# Shaping a minibinder against a DUF1934 protein

The target is a DUF1934 domain-containing protein from Planococcaceae: MTEQAGIPIQLKIVSTFKHPGTKMTQEYHRATGTMHYRDEKRYLRFEEVTEEVTQTLVKFEGSGGFIRRRGVADMRLEFELGKQTKGHYKMHGHTMPLEVYTNRIIHSVGHDRIEYALFQDKQKMGDYTIDYYYTEGN

The starting design is a 63-residue minibinder: DSSLSDRQLMRIVLAASFMPNGPRALLRMLENNGVSKDEFKRRFDEYFDSSFAFRRFVRAALR

Folding the sequences together gives this model.
């Protein structure tokens, strides 16, 4: 009912991105974080550390969810399978509305995948795939 | 030099900023499309505007 300490997890995050007119790009990185269960919803919480820290919360709820990132820029993407949903991106006082179209969501043991397209000002920014692989521990 | 225009490069910067670990994703996107880190730095510096919203993001990638 109240917020509780989550289950420690180790994450491998595989991201695939294709911007129109360019070659597909894939990026890998690892993180540690926590996983929380609440009312059949699963949350992954972790930090991405480059020169500055980005705090990330990912929610999975059936055929939907969200990604929220806070750091150098703030971002929130809403997901709902087969539908166009809203997002926003904020950097240095400039807020940019985004449109999200979710093509696929996969949930399995130790693995969640979101496939989506992003649009900004009616222009396609690209097709994105994010795979979250996680194991309990450390 | 690559065949990508300056406008395409700037849109790639924006698109990469939406990625997890965006600064490293940017460098990989550039490399996969034939744009070296040095080429991008020179082209970015040439067209850089001090009010460019993604300056810190690019600087993190070019560190």
């Amino acid at each position: 009912m109240t917020e509780q300490a989550g289950i420690p997890i180790q994450l491998k995050i595989v991201s695939t991105f294709k911007h129109p007119g360019t070659k597909m790009t894939q990026e890998y990185h690892r993180a540690t974080g926590t996983m929380h269960y609440r009312d059949e919803k699963r949350y992954l919480r972790f930090e991405e550390v480059t020169e500055e820290v980005t705090q990330t919360l990912v929610k999975f709820e059936g055929s939907g969810g969200f990604i929220r990132r806070r750091g150098v820029a703030d971002m929130r993407l809403e997901f709902e399978l087969g539908k166009q949903t809203k997002g926003h991106y904020k950097m240095h006082g400039h807020t940019m509305p985004l449109e999200v179209y979710t093509n696929r969501i996969i949930h399995s043991v130790g693995h969640d995948r979101i496939e989506y397209a992003l649009f900004q000002d009616k222009q396609k920014m690209g097709d994105y795939t994010i795979d979250y692989y996680y194991t309990e521990g450390n | 030099d690559s065949s990508l225009s300056d406008r395409q490069l700037m849109r790639i910067v924006l698109a990469a900023s939406f990625m997890p670990n965006g600064p490293r994703a940017l460098l990989r996107m550039l490399e996969n499309n034939g744009v070296s880190k040095d080429e991008f730095k020179r082209r970015f510096d040439e067209y850089f505007d001090s009010s460019f919203a993604f300056r810190r993001f690019v600087r993190a990638a070019l560190r």

The site spans target strands and loops, with nonpolar and aromatic residues such as Phe17, Tyr89, Met125 and Tyr128 alongside acidic Glu27 and Glu48. The binder meets it mainly through helix 1, helix 2 and their connecting loop.

All structures and binding outcomes here are computational estimates, and none has been measured. Each mutant is made from, and compared with, the best design so far, called the baseline. Substitutions always refer to the binder.

## Helices 1 and 2 and their connecting loop

What does Leu14Asn + Met19Ser do to the starting design?

Predicted binding is much weaker. Binder Leu14, in helix 1, originally rests against target Met96 and Met125, while binder Met19, in the loop, covers target Ser15, Phe17 and Tyr128. The mutant cannot be placed reliably. Losing nonpolar surface is a likely cause, though the pair does not show which substitution matters.

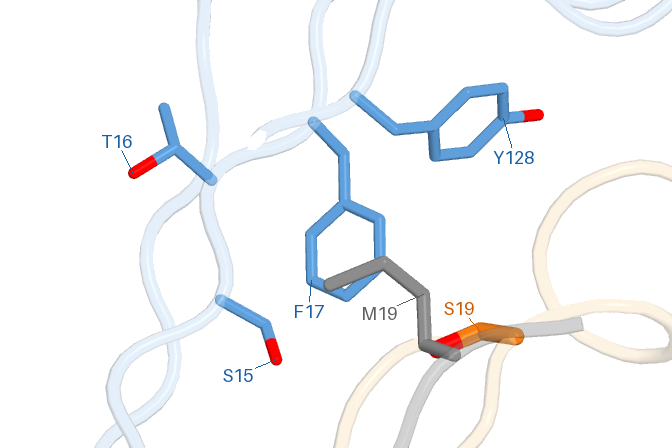
Met19Ser, with the old side chain gray, the new one orange, and target Ser15, Thr16, Phe17 and Tyr128 blue. Each close-up shows one of several predicted models, with close polar atoms joined by dashes; the text follows the consensus of the predictions, so the two can differ.

How does Asn33Gln, in helix 2, fare?

Predicted binding is essentially unchanged, and the baseline stays. Both amides touch target Thr22 and hydrogen-bond to the backbone of target Lys23, so the extra length seems to add little.

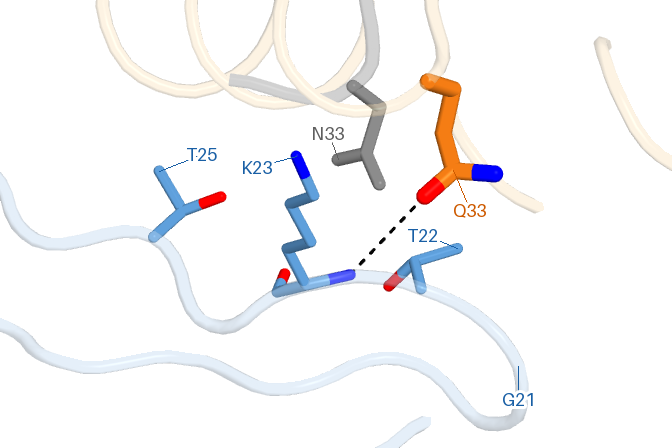
Asn33Gln beside target Thr22, Lys23 and Thr25.

What follows from Arg28Val + Asn33Leu in the same helix?

The predicted effect is strongly negative. In the baseline, binder Arg28 lies against target Thr25 and forms a salt bridge with target Glu27. No dependable bound arrangement emerges for the mutant, perhaps because hydrocarbon side chains can supply neither that bridge nor the hydrogen bond from binder Asn33.

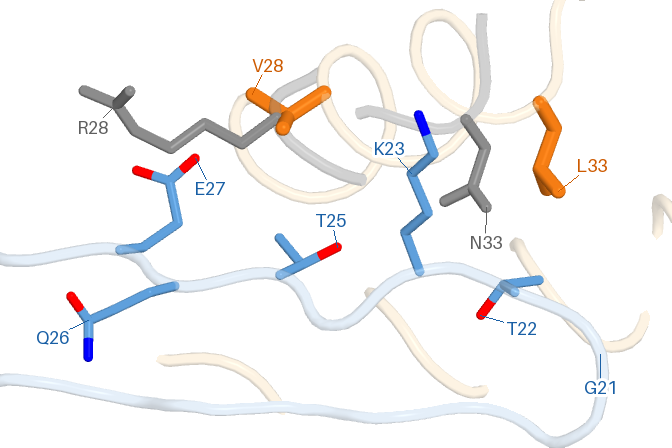
Arg28Val + Asn33Leu with target Thr22, Lys23, Thr25 and Glu27.

## Around target Tyr89 and Thr25

What happens with the loop substitution Phe54Leu?

Predicted binding is stronger, and this mutant becomes the baseline. Leucine contacts target Tyr89 and Met91, as phenylalanine does, so local contacts do not explain the gain. The smaller residue may let the binder settle differently: its Phe18 backbone gains a hydrogen bond to target Arg69, and its Pro20 reaches target Ile13.

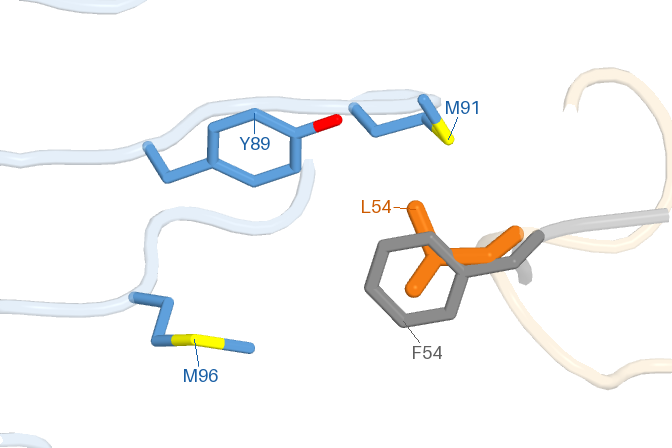
Phe54Leu near target Tyr89, Met91 and Met96.

How does Arg28Lys + Met29Ala, in helix 2, compare?

The predicted effect is positive, and both substitutions are carried forward. Lysine keeps the salt bridge to target Glu27 while giving up arginine's contacts with target Thr25 and Gln26. Alanine, like methionine, touches target Phe17 and Thr25. Binder Ala15 and Ala16 gain contacts with target Met125 and Phe17, respectively, suggesting a closer fit, though neither substitution can be credited alone.

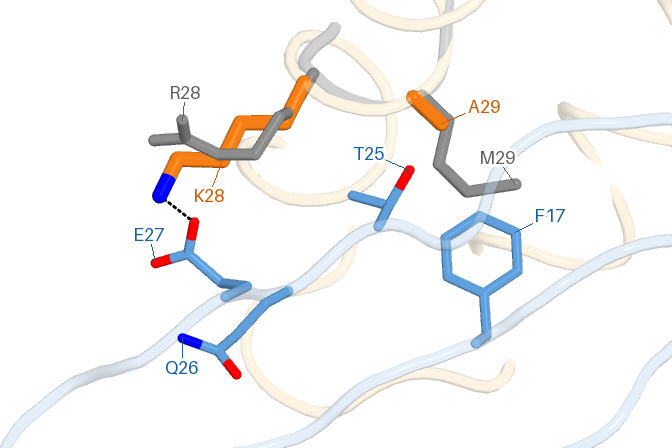
Arg28Lys + Met29Ala with target Phe17, Thr25, Gln26 and Glu27.

What is the result of Ser17Gln in helix 1?

The predicted effect is about neutral, so serine stays. Its hydrogen bond to target Tyr89 gives way to packing against that residue. New contacts around the connecting loop may offset those that binder Leu14 loses with target Met96 and Met125.

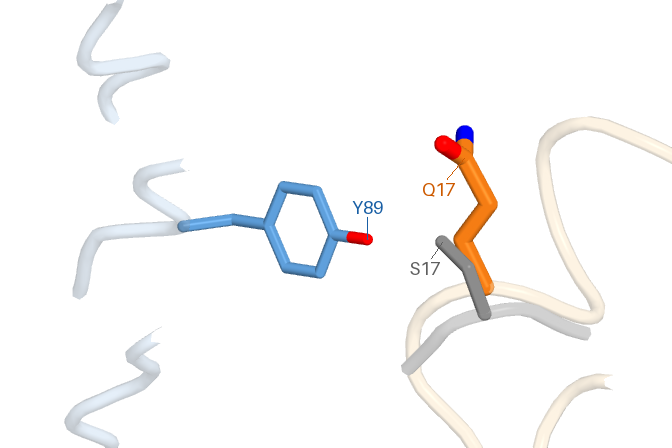
Ser17Gln next to target Tyr89.

## The connecting loop and the surface around target Phe17

What do the loop substitutions Pro20Ala + Ala53Gly bring?

They leave predicted binding far weaker. Binder Pro20 sits against target Ser15 and Ile130, whereas alanine meets target His29 and Glu48. At binder position 53, glycine retains little of alanine's contact with target Met91. Both substitutions free the backbone, which may unsettle the loops.

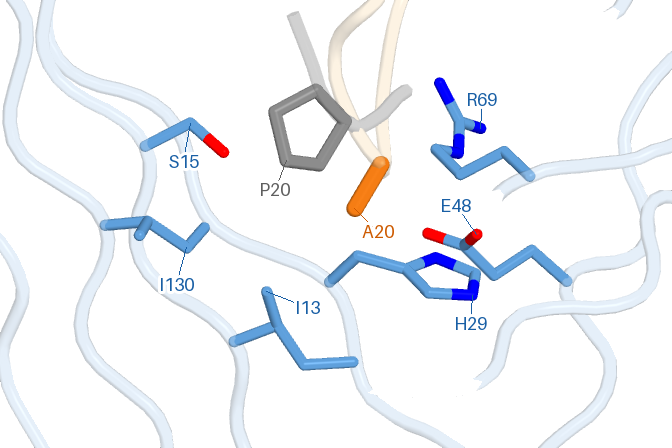
Pro20Ala among target Ser15, His29, Glu48 and Ile130.

And what about Pro20Ser + Phe52Tyr?

Predicted binding is again much weaker. Serine trades proline's packing for a hydrogen bond to target Glu48, while the backbone of binder Asn21 loses its own bond to that residue. Binder Phe52 has no consistent contact, and tyrosine only grazes target His92. Losing proline is the shared suspect, although neither mutant isolates it.

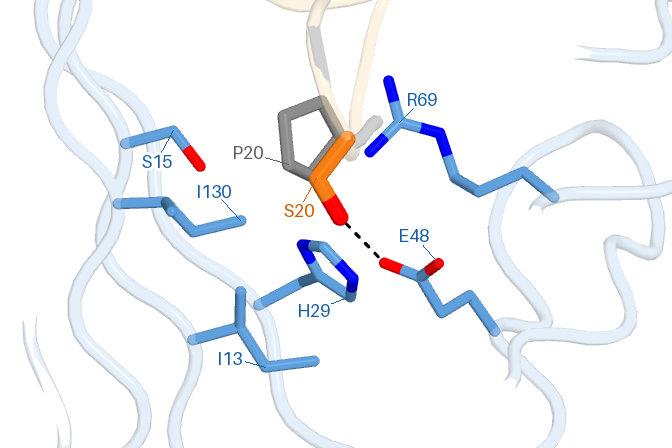
Pro20Ser with target Ser15, Glu48 and Ile130.

How does Ala16Leu + Ala29Glu, spanning helices 1 and 2, turn out?

The predicted effect is negative. Both positions keep touching target Phe17; leucine also reaches target His19, and glutamate hydrogen-bonds to target His19, Thr22 and Thr25. However, binder Ala15 loses its contacts with target Phe17, Met125 and Tyr128. The larger side chains may gain their contacts by displacing helix 1.

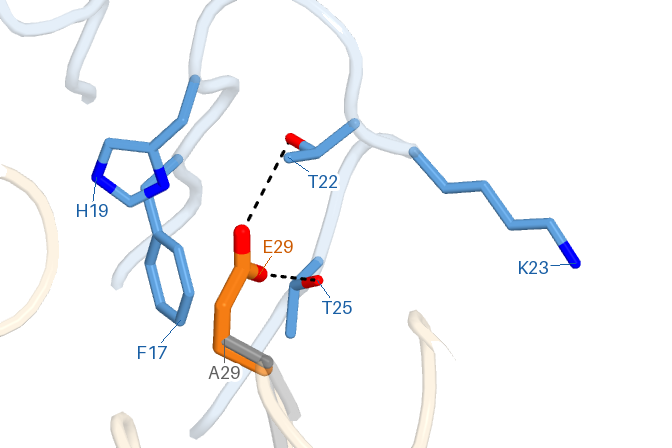
Ala29Glu near target Phe17, His19, Thr22 and Thr25.

What does Met19Arg do?

Predicted binding falls sharply. Methionine fits against target Ser15, Thr16, Phe17 and Tyr128, with its backbone bonded to target Arg69. The mutant has no trustworthy modelled position, but a positive charge plausibly suits this partly aromatic patch poorly, especially near another arginine.

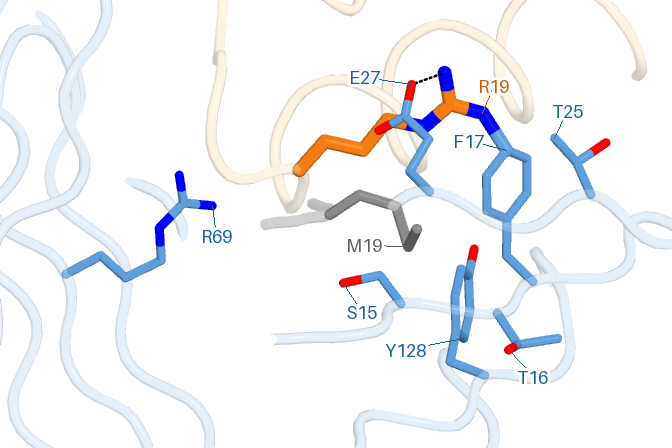
Met19Arg with target Ser15, Phe17, Arg69 and Tyr128.

What comes of Ala16Gln?

The predicted effect is large and negative. Alanine nestles against target Phe17, which glutamine hardly contacts, and binder Asn32 loses a hydrogen bond to the backbone of target Met24. This single substitution suggests little room for a long side chain.

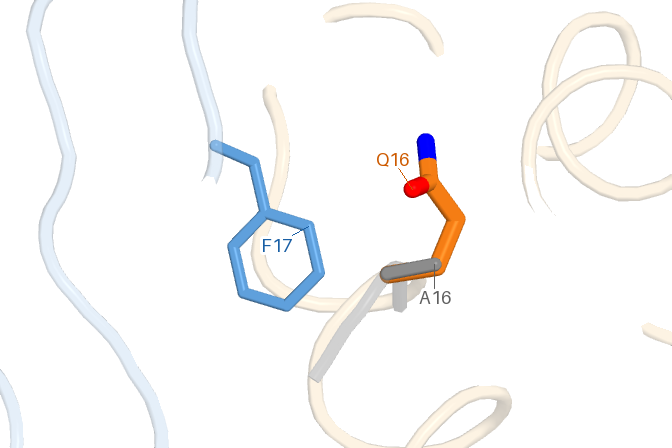
Ala16Gln beside target Phe17.

How does Ala16Tyr + Arg63Ser perform?

Predicted binding is far weaker. Tyrosine touches target Phe17 and hydrogen-bonds to target Thr25, but binder Met19 loses contacts with target Thr16 and Arg69. At the binder's C-terminus, serine replaces the salt bridge to target Glu51 with a hydrogen bond. Crowding would fit every replacement of binder Ala16, although the lost charge may also contribute.

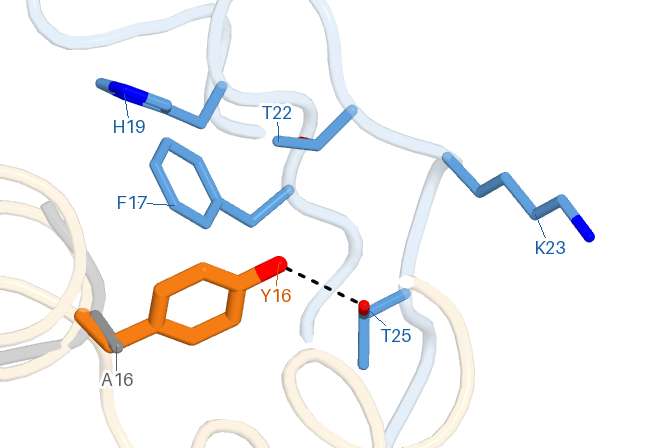
Ala16Tyr with target Phe17, His19 and Thr25.

## Helix 1 and the binder's loops

What is the effect of Ile12Met + Ala53Asp?

Predicted binding is stronger, and the pair joins the baseline. In helix 1, methionine keeps isoleucine's contacts with target His19 and Thr22 and adds target Phe17. In the loop, alanine's packing against target Met91 becomes aspartate's faint contact with target Met91 and His92. Binder Arg7 and Arg11 gain hydrogen bonds to target Gln123 and Gln120, respectively. Methionine's flexible reach could explain the gain, but it is not tested separately.

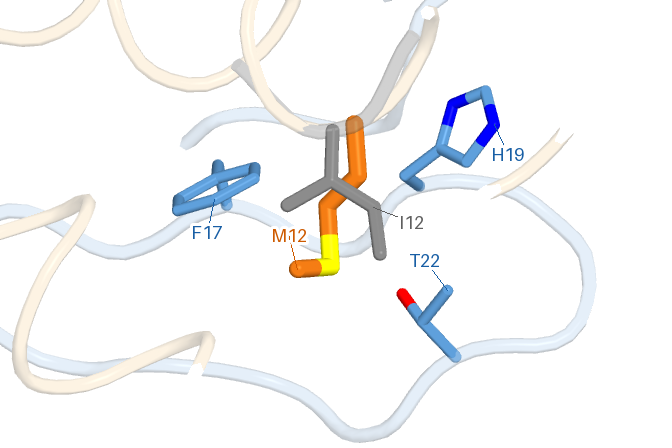
Ile12Met near target Phe17, His19 and Thr22.

Where does Arg11Leu lead?

It leads to much weaker predicted binding. Leucine still touches target Met125 and gains a backbone hydrogen bond to target His19, but arginine's bonds to target Gln120 and Gln123 disappear. Binder Met12 and Ala15 both leave target Phe17, suggesting that arginine helps position the helix.

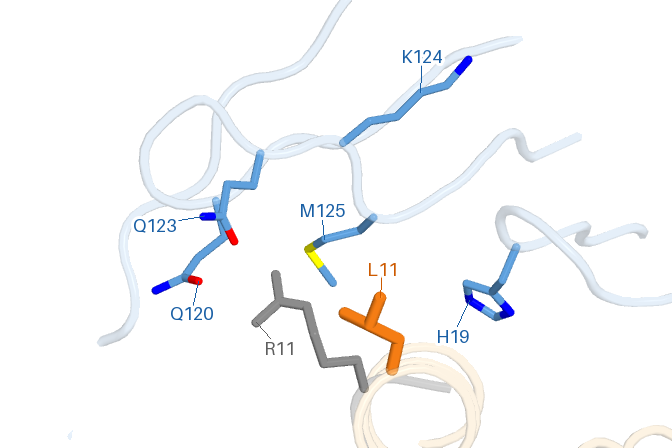
Arg11Leu with target His19, Gln120, Gln123 and Met125.

How does Met12Leu + Leu14Phe compare with the baseline?

Its predicted binding is weaker. Phenylalanine keeps the contacts with target Met96 and Met125 and adds target Tyr89 and Gln120, but the new leucine misses target His19, and binder Arg7 loses its bond to target Gln123. Either change in shape might shift the helix.

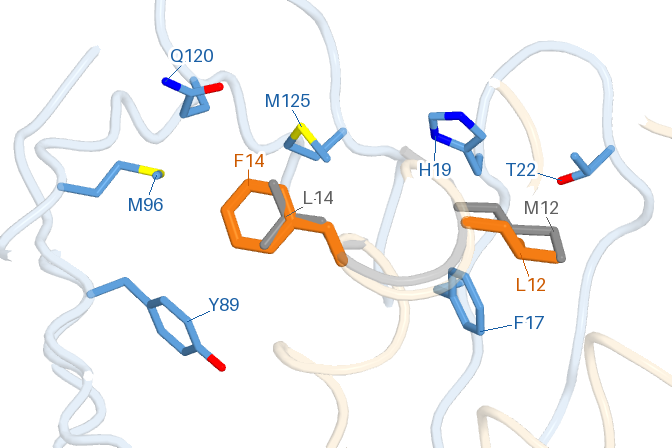
Met12Leu + Leu14Phe among target Phe17, His19, Tyr89, Met96 and Met125.

What happens with Asn21Arg in the connecting loop?

Predicted binding holds roughly level, and asparagine is retained. Arginine still lies against target Glu27 and His29 and reaches target Thr50, but loses the hydrogen bond to that glutamate without forming a salt bridge. The gains and losses appear to cancel.

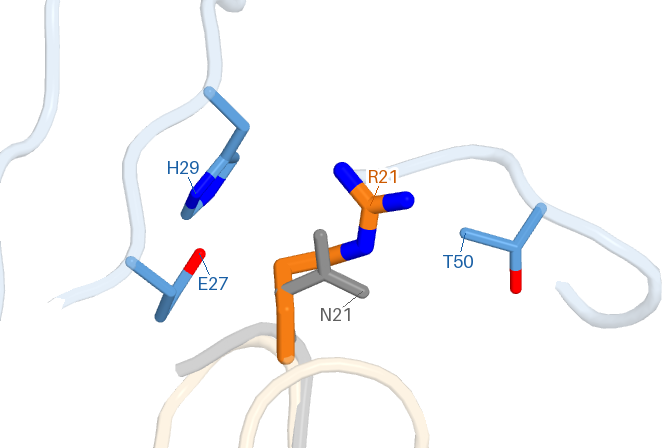
Asn21Arg beside target Glu27, His29 and Thr50.

What does Ala15Glu + Pro20Trp produce?

The predicted effect is strongly negative. In the baseline, binder Ala15 tucks against target Phe17, His19 and Met125, and binder Pro20 against target Ser15 and Ile130. The mutant yields no reliable complex. Burying a charge or forcing a large ring into the loop could each be responsible.

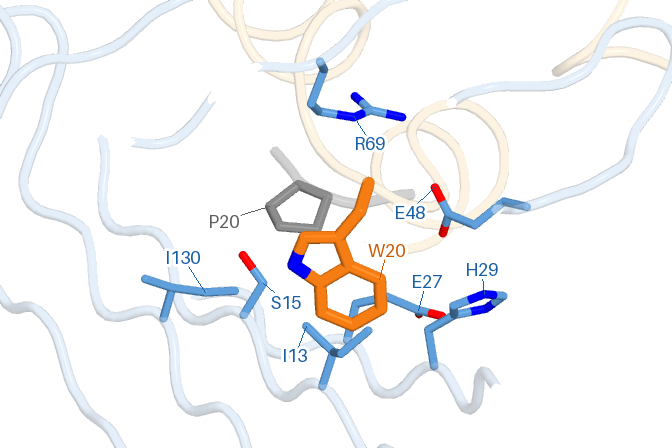
Pro20Trp with target Ser15, His29, Glu48 and Ile130.

## The whole interface

The best design carries Ile12Met + Arg28Lys + Met29Ala + Ala53Asp + Phe54Leu, and its predicted binding is much stronger than the starting design's, with a confidently modelled interface.

Its sequence is: DSSLSDRQLMRMVLAASFMPNGPRALLKALENNGVSKDEFKRRFDEYFDSSFDLRRFVRAALR

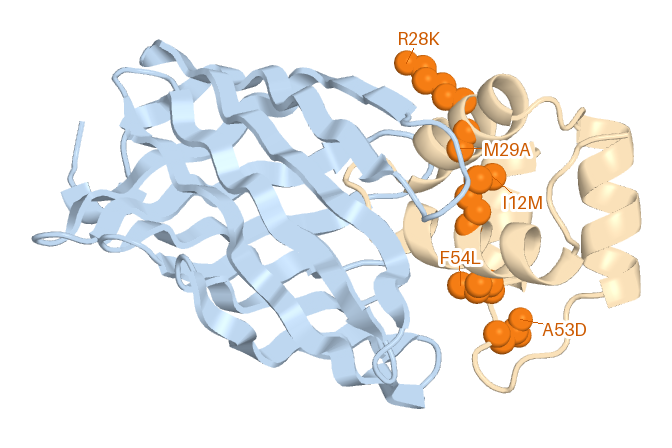
The final complex, with the target pale blue, the binder pale orange, and side chains that differ from the start as orange spheres.

The predictions favor a nonpolar binder core of Met12, Leu14, Phe18 and Met19 over target Phe17, Met125 and Tyr128, although binder Phe18 is supported only by its contacts. They also favor small residues at binder positions 15, 16 and 29, proline at 20, and leucine over phenylalanine at 54. Around this core, the preferred binder has a hydrogen-bonding arginine at 11, a positive charge at 28 near target Glu27, and an amide at 33.

Single substitutions give the clearest evidence at binder positions 11, 16, 19 and 54, and suggest some tolerance at 17, 21 and 33; the other tested preferences rest on pairs. The predictions argue against enlarging the alanines facing target Phe17, making binder position 19 polar or charged, and replacing the surrounding polar contacts with hydrocarbon side chains.